The target is the methyltransferase small domain-containing protein from Alicyclobacillus.

Target sequence: MSATNRALTKRHPYDAYSTPAWVTEAIVREIVWGTDPHILEPCVGQGAILNVLVNSPVVPPAYYDYCEIQEDRDFLTYDFNDRRFDFVITNPPFSLAQEFIERSLTLANCVIMLLRLNFLASRQRKEWWQKHPPTAIHVLTKRPSFTGKGTDATDYAWFVWDTTGRQKRGLYWL

Starting minibinder sequence: MKKKFKEEHFKSPEKLRKFLKSLGGDGLDFEDFMKALKKVPGLTKEQKQKLTETKLEVAYEIKKEKSK

The predicted pose of the binder on its target:
Amino acid sequence: MSATNRALTKRHPYDAYSTPAWVTEAIVREIVWGTDPHILEPCVGQGAILNVLVNSPVVPPAYYDYCEIQEDRDFLTYDFNDRRFDFVITNPPFSLAQEFIERSLTLANCVIMLLRLNFLASRQRKEWWQKHPPTAIHVLTKRPSFTGKGTDATDYAWFVWDTTGRQKRGLYWL
Amino acid sequence: MKKKFKEEHFKSPEKLRKFLKSLGGDGLDFEDFMKALKKVPGLTKEQKQKLTETKLEVAYEIKKEKSK
């Protein structure tokens, strides 16, 4: 057994903190899911988001798929063979959020991302946001705890990009 | 009573499917599944992926039956 393998097996921004169930439960009530949707979780980690979706009474029976870099399914490079999804939903790695959003928009009709709220507040991202305006922002009124000890130092929101016209538009609080 | 994943349940997609179906909705906890799968020695990445796909297929089937 090697301490190096446990301590130093680092992945590109990669440490998947489990999304608290209440965070996912809050957004699933706000989404119009339709019938038999195809849902992709690009960064499944320990499965916290999928677990809520699968068990939620407000999410219909759905066809799920996932990516996980530790299983050599890197979302940014994986070949989906021209598949499309009804939804992409995930808590992406912070340093890769733009790449995850951009690729998700090529794959799904509705993209749902848990992002730090201050992701909006960047002069360097002004033009990017103007090119990729979300349909809705659902602000979490409580800070989630991703570490299991105390809350995160920043506020979060679920950002929704929808091309179908079925999701509500605007600014909401959860 | 409450059942747990055992190593034998991961020997093939067919064995996993049978176990999950025997549990009905109680076997839908994806986090417990992932934790158990991670502990099984000797599975290739391809085998783990196929088992995960099977879990998700069964989740659809069970939920679809409940929505009737």

Every structure and binding outcome described here is computed rather than measured.

## Round 1

Q: What do the binder substitutions Leu56Ile and Tyr60Gln do to binding strength?

A: Predicted binding strength decreases, so the starting design remains the incumbent. Both positions lie on helix 4. Tyr60 hydrogen-bonds to the target's Asp36 and Tyr63 and rests against Pro61. Glutamine gives up these interactions while gaining a hydrogen bond to the backbone of target Tyr64. Ile56 keeps leucine's contacts with target Leu50 and Tyr64 and adds Tyr66. Either substitution could be responsible.

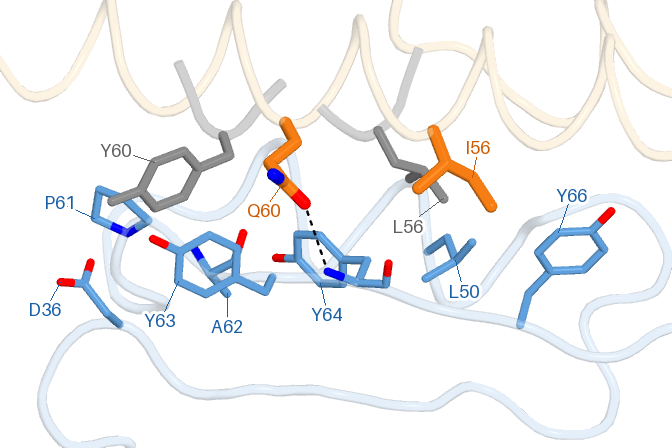
Tyr60Gln and Leu56Ile near target Asp36, Leu50, Tyr63 and Tyr64, with old side chains gray, new ones orange and target residues blue. The close-ups each come from a single predicted structure, whose polar contacts are dashed; the text goes by what most predictions agree on, which may be fewer bonds.

## Round 2

Q: How do Leu28Ile and Leu56Ile affect the thermodynamic favourability of binding?

A: It is predicted to fall sharply. In a binder loop, Ile28 gains a backbone hydrogen bond to target Asn55, while Ile56 trades target Leu50 for Tyr66. Isoleucine branches closer to the backbone than leucine, which may fit poorly at either site.

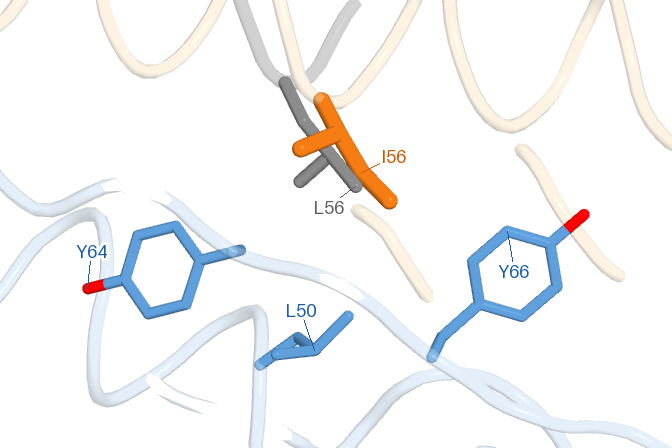
Leu56Ile beside target Leu50, Tyr64 and Tyr66.

## Round 3

Q: Is Lys38Arg with Tyr60Arg a gain, a loss or neutral for binding?

A: A predicted gain, and both substitutions enter the incumbent. On helix 3, Lys38 only grazes target Gln46, whereas arginine hydrogen-bonds to the backbone of Gly45. Arg60 keeps tyrosine's hydrogen bond to target Tyr63, forms a salt bridge with Asp36 and bonds to the Pro61 backbone, although binder Lys64 loses its own bridge to Asp36. Arginine's broad, positive tip plausibly suits these oxygen-rich sites, but the credit cannot be divided.

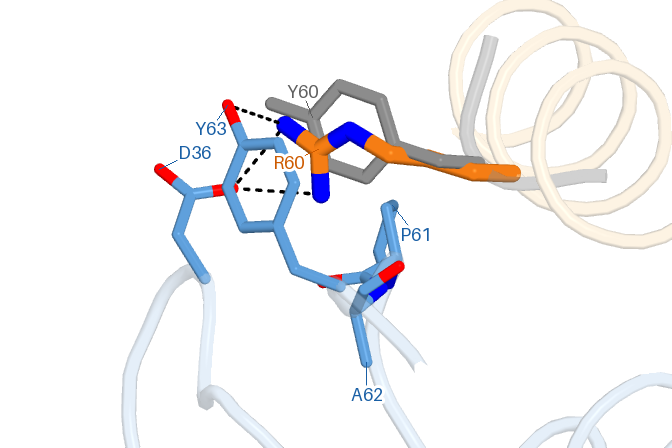
Tyr60Arg among target Asp36, Pro61, Ala62 and Tyr63.

## Round 4

Q: Would Phe30Glu and Arg60Phe hurt how the binder sticks to the target?

A: Yes, they are predicted to hurt badly. In the incumbent, Phe30 on helix 3 lies against target Gly47, Leu50 and Asn51. The variant cannot be placed reliably on the target, so its contacts are unknown. Putting a charge beside Leu50 and removing Arg60's salt bridge to target Asp36 are both plausible costs.

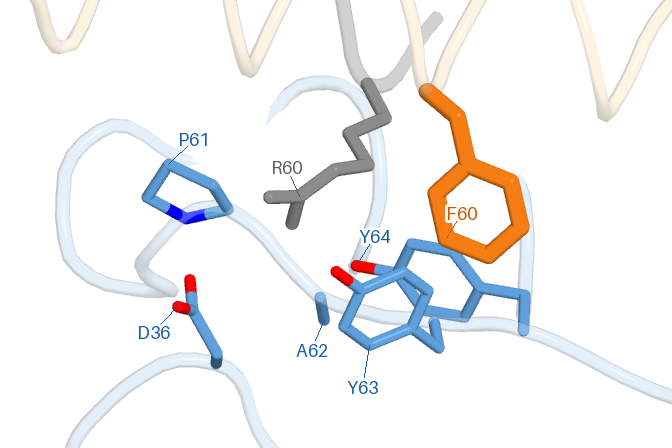
Arg60Phe with target Asp36, Pro61, Tyr63 and Tyr64.

## Round 5

Q: Do Arg38Gln and Lys64Leu reduce the binder's affinity?

A: Yes, predicted affinity drops. The shorter Gln38 loses the hydrogen bond to target Gly45 and merely brushes Gln46. On helix 4, Leu64 touches target Pro61 as lysine does, which makes position 38 the likelier cause.

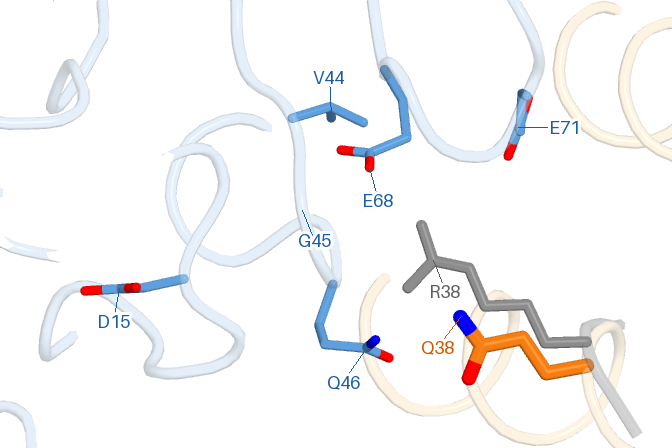
Arg38Gln near target Val44, Gly45 and Gln46.

## Round 6

Q: What impact do Lys45Leu and Glu53Arg have on binding strength?

A: Computed binding strength is about the same, and the incumbent stays. On helix 4, Leu45 keeps contact with target Glu71 but loses the salt bridge to Asp72. Arg53 replaces a salt bridge to target Arg73 with a like charge close by. These bridges seem to contribute little, perhaps because water competes for the charged groups.

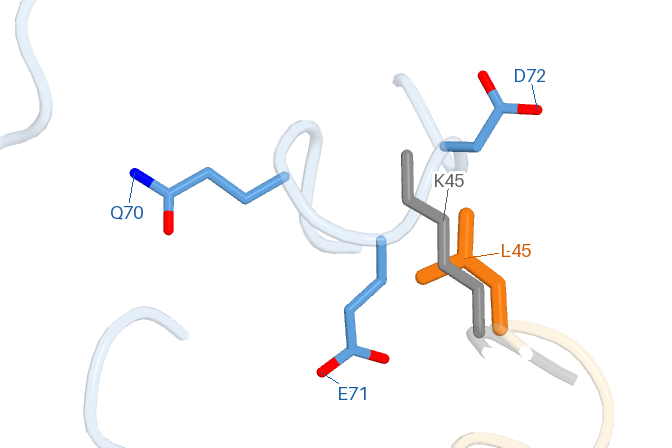
Lys45Leu beside target Gln70, Glu71 and Asp72.

## Round 7

Q: What happens to the favourability of binding with Leu28Ile and Glu31Leu?

A: It goes down steeply in the prediction. Ile28 loses leucine's faint contact with target Asn55. On helix 3, Glu31 touches target Ala48, whereas Leu31 meets Val44, Gln46 and Tyr66, and the binder sits differently on the target. Leu28Ile has now appeared in two large losses, though never alone.

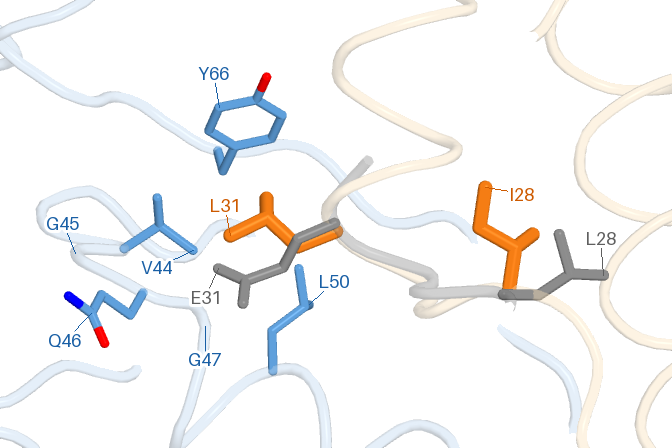
Glu31Leu and Leu28Ile with target Val44, Gln46 and Tyr66, the old binder overlaid on the new pose.

## Round 8

Q: Should Glu31Val with Glu53Met be labelled gain, loss or neutral?

A: Gain, as modelled, and both are carried forward. Val31 contacts target Asn51 in place of Ala48. Met53 gives up the salt bridge to target Arg73 and lies against Asp65 and Tyr66. A flexible, nonpolar side chain beside a tyrosine may be worth more than that bridge, which already looks dispensable in round 6, but valine could equally supply the benefit.

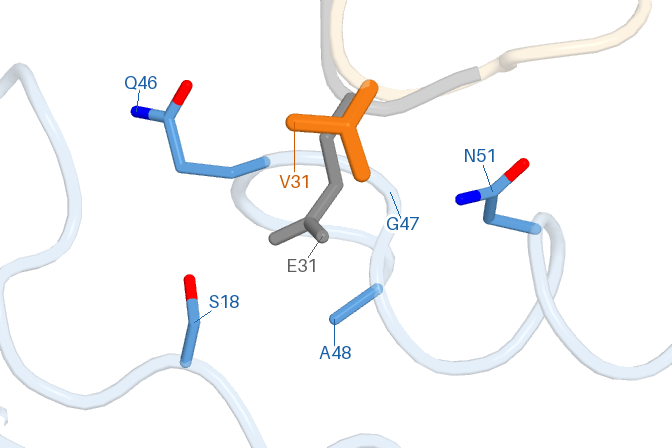
Glu31Val near target Gly47, Ala48 and Asn51.

## Round 9

Q: Would Phe30Trp and Arg60Lys weaken the binder's hold?

A: Yes, it is expected to weaken greatly. The bulkier Trp30 keeps target Leu50 and Asn51 but exchanges Gly47 for Val54. Lys60 preserves the salt bridge to target Asp36 while losing the hydrogen bonds to Tyr63 and the Pro61 backbone. Charge alone therefore does not reproduce arginine's contacts, although the larger ring may also be at fault.

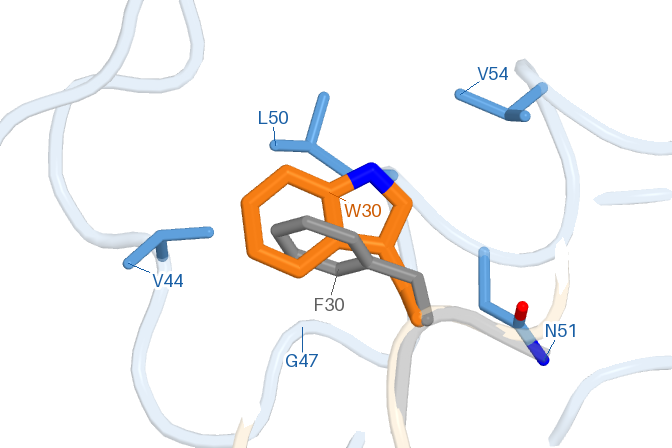
Phe30Trp among target Gly47, Leu50, Asn51 and Val54.

## Round 10

Q: Do Asp26Glu and Ser67Arg lower affinity for the target?

A: No, predicted affinity stays about level, and neither is kept. Binder loop position 26 makes no lasting contact with either side chain. On helix 4, Arg67 reaches the target where serine does not, hydrogen-bonding to the backbones of Pro57 and Val59 and touching Pro61. The contacts do not explain why no gain follows.

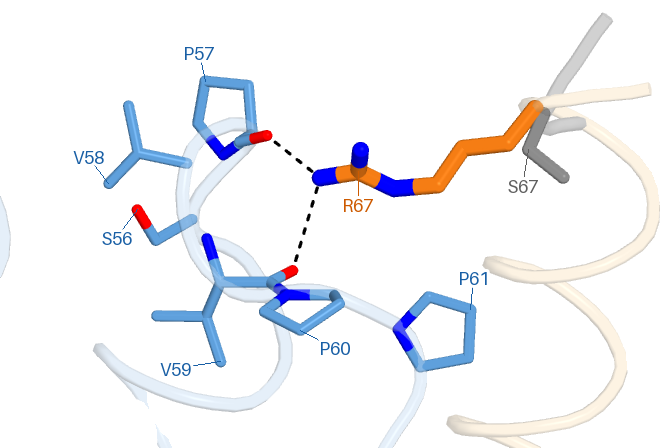
Ser67Arg beside target Pro57, Val59 and Pro61.

## Round 11

Q: How does binding strength respond to Gln49Glu and Leu56Phe?

A: It is predicted to decrease. On helix 4, Glu49 gains a salt bridge to target Arg73 but loses glutamine's hydrogen bond to the Glu71 backbone. Phe56 adds contacts with target Asp65 and Tyr66, while binder Ala59 loses touch with target Val54. The ring may nudge the helix away, or the new bridge may be a poor exchange for the backbone bond.

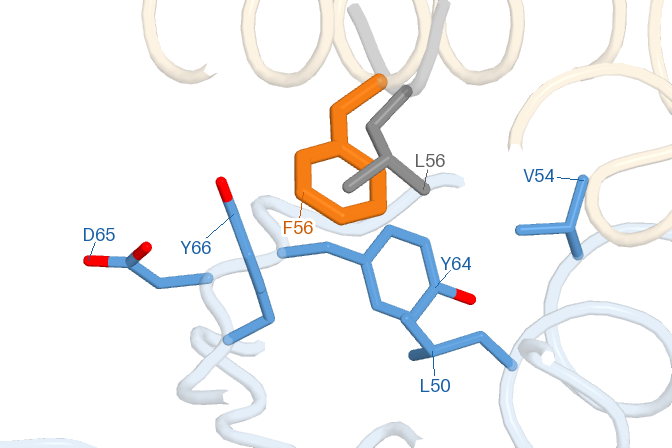
Leu56Phe among target Leu50, Val54, Tyr64, Asp65 and Tyr66.

## Round 12

Q: How is the favourability of binding affected by Phe30Trp and Arg38Ile?

A: Computed favourability goes down by a large margin. Trp30 adds contacts with target Val44 and Gln46, including a hydrogen bond to the Gln46 backbone, but binder Val31 loses target Asn51. Ile38, whose side chain cannot donate a hydrogen bond, loses the link to target Gly45. Crowding at position 30 or that missing link could outweigh the added contacts.

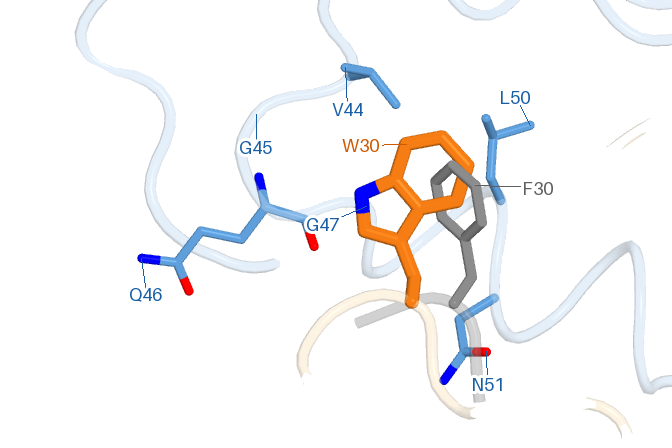
Phe30Trp near target Val44, Gln46, Leu50 and Asn51.

## Round 13

Q: Does Lys35Ala with Leu56Tyr count as gain, loss or neutral?

A: A large predicted loss. Position 35 on helix 3 has no stable target contact before or after. Tyr56 keeps target Leu50 and Tyr64 and adds Val54, while binder Val31 again loses target Asn51. A large ring with a polar hydroxyl may suit this nonpolar patch poorly, though an indirect effect of Lys35Ala remains possible.

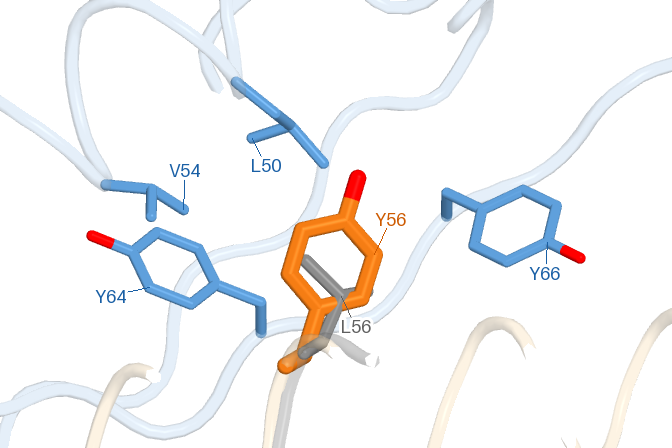
Leu56Tyr among target Leu50, Val54, Tyr64 and Tyr66.

## Round 14

Q: Would Lys55Tyr and Ser67Arg hurt the binder's grip?

A: No, they are predicted to help, and both join the incumbent. Arg67 again bonds to the backbones of target Pro57 and Val59, now resting against Pro60 as well as Pro61. Neither lysine nor tyrosine at position 55 on helix 4 holds a target contact. Elsewhere, binder Leu28 gains a backbone hydrogen bond to target Asn55, and binder Ala59 loses target Val54. Since Ser67Arg brings no gain alongside Asp26Glu, its partner substitution seems to matter, perhaps indirectly.

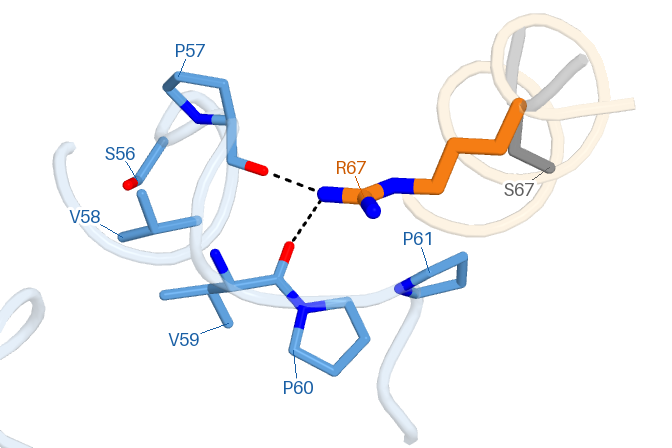
Ser67Arg beside target Pro57, Val59, Pro60 and Pro61.

## Round 15

Q: Do Asp29Asn and Phe30Ile reduce affinity?

A: Yes, modelled affinity falls a long way, and the incumbent stays. The binder's loop residue Asp29 only skims target Asn51, whereas Asn29 hydrogen-bonds to the target's Gln46 backbone. Ile30 keeps target Leu50 and Asn51 but trades Gly47 for Val54, and the binder's pose changes. A flat ring may lie against glycine better than a branched side chain does, although Asn29 could also drive the shift.

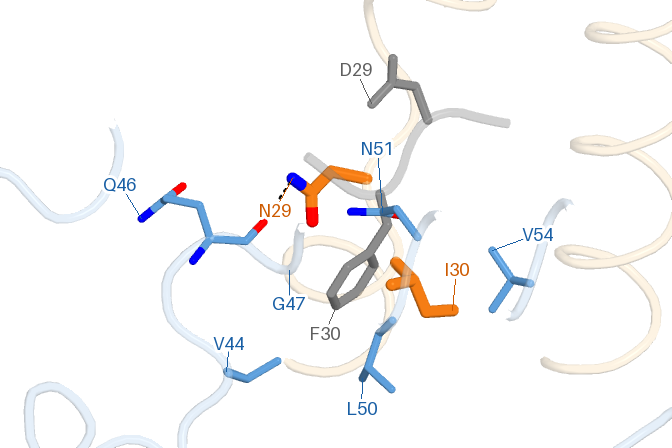
Phe30Ile and Asp29Asn near target Gln46, Gly47, Leu50, Asn51 and Val54.

## What this target wants

The best design comes from round 14 and is predicted to bind far better than the start. It carries Glu31Val, Lys38Arg, Glu53Met, Lys55Tyr, Tyr60Arg and Ser67Arg.

Final sequence: MKKKFKEEHFKSPEKLRKFLKSLGGDGLDFVDFMKALRKVPGLTKEQKQKLTMTYLEVAREIKKEKRK

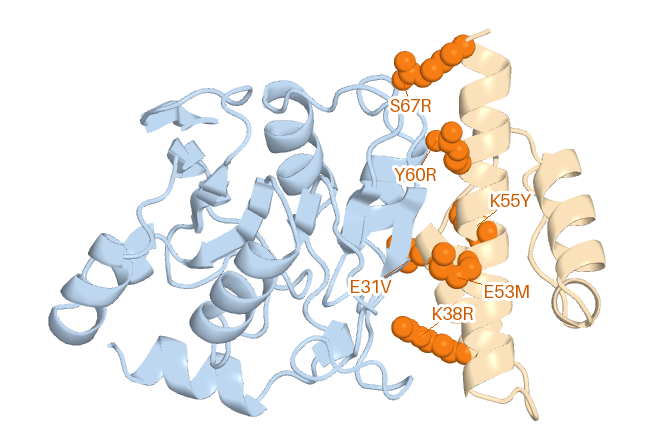
The final complex, with the target pale blue, the binder pale orange and side chains that differ from the start as orange spheres.

The predictions favour a closely fitted nonpolar centre, with binder Phe30 against target Gly47, Leu50 and Asn51, and binder Leu56 against target Leu50 and Tyr64. Beside them, the binder's Val31 and Met53 are preferred as a pair over glutamates.

Around that centre, they favour long, positive side chains that donate hydrogen bonds. Binder Arg60 engages target Asp36, Pro61 and Tyr63, and binder Arg38 reaches the target's Gly45 backbone. Binder Lys63, never varied, bonds to the target backbone at Leu53, Val54, Ser56 and Val59. Binder Arg67, favoured in company with Tyr55, adds backbone bonds at target Pro57 and Val59. Salt bridges to target Asp72 and Arg73 appear to matter less.

Because substitutions come in pairs, the cautions are inferences: every variant that replaces the binder's Leu28, Phe30, Arg38, Leu56 or Arg60 fares worse. The predictions favour keeping those residues and avoiding extra bulk or branching near the backbone at positions 30 and 56, even where it adds contacts.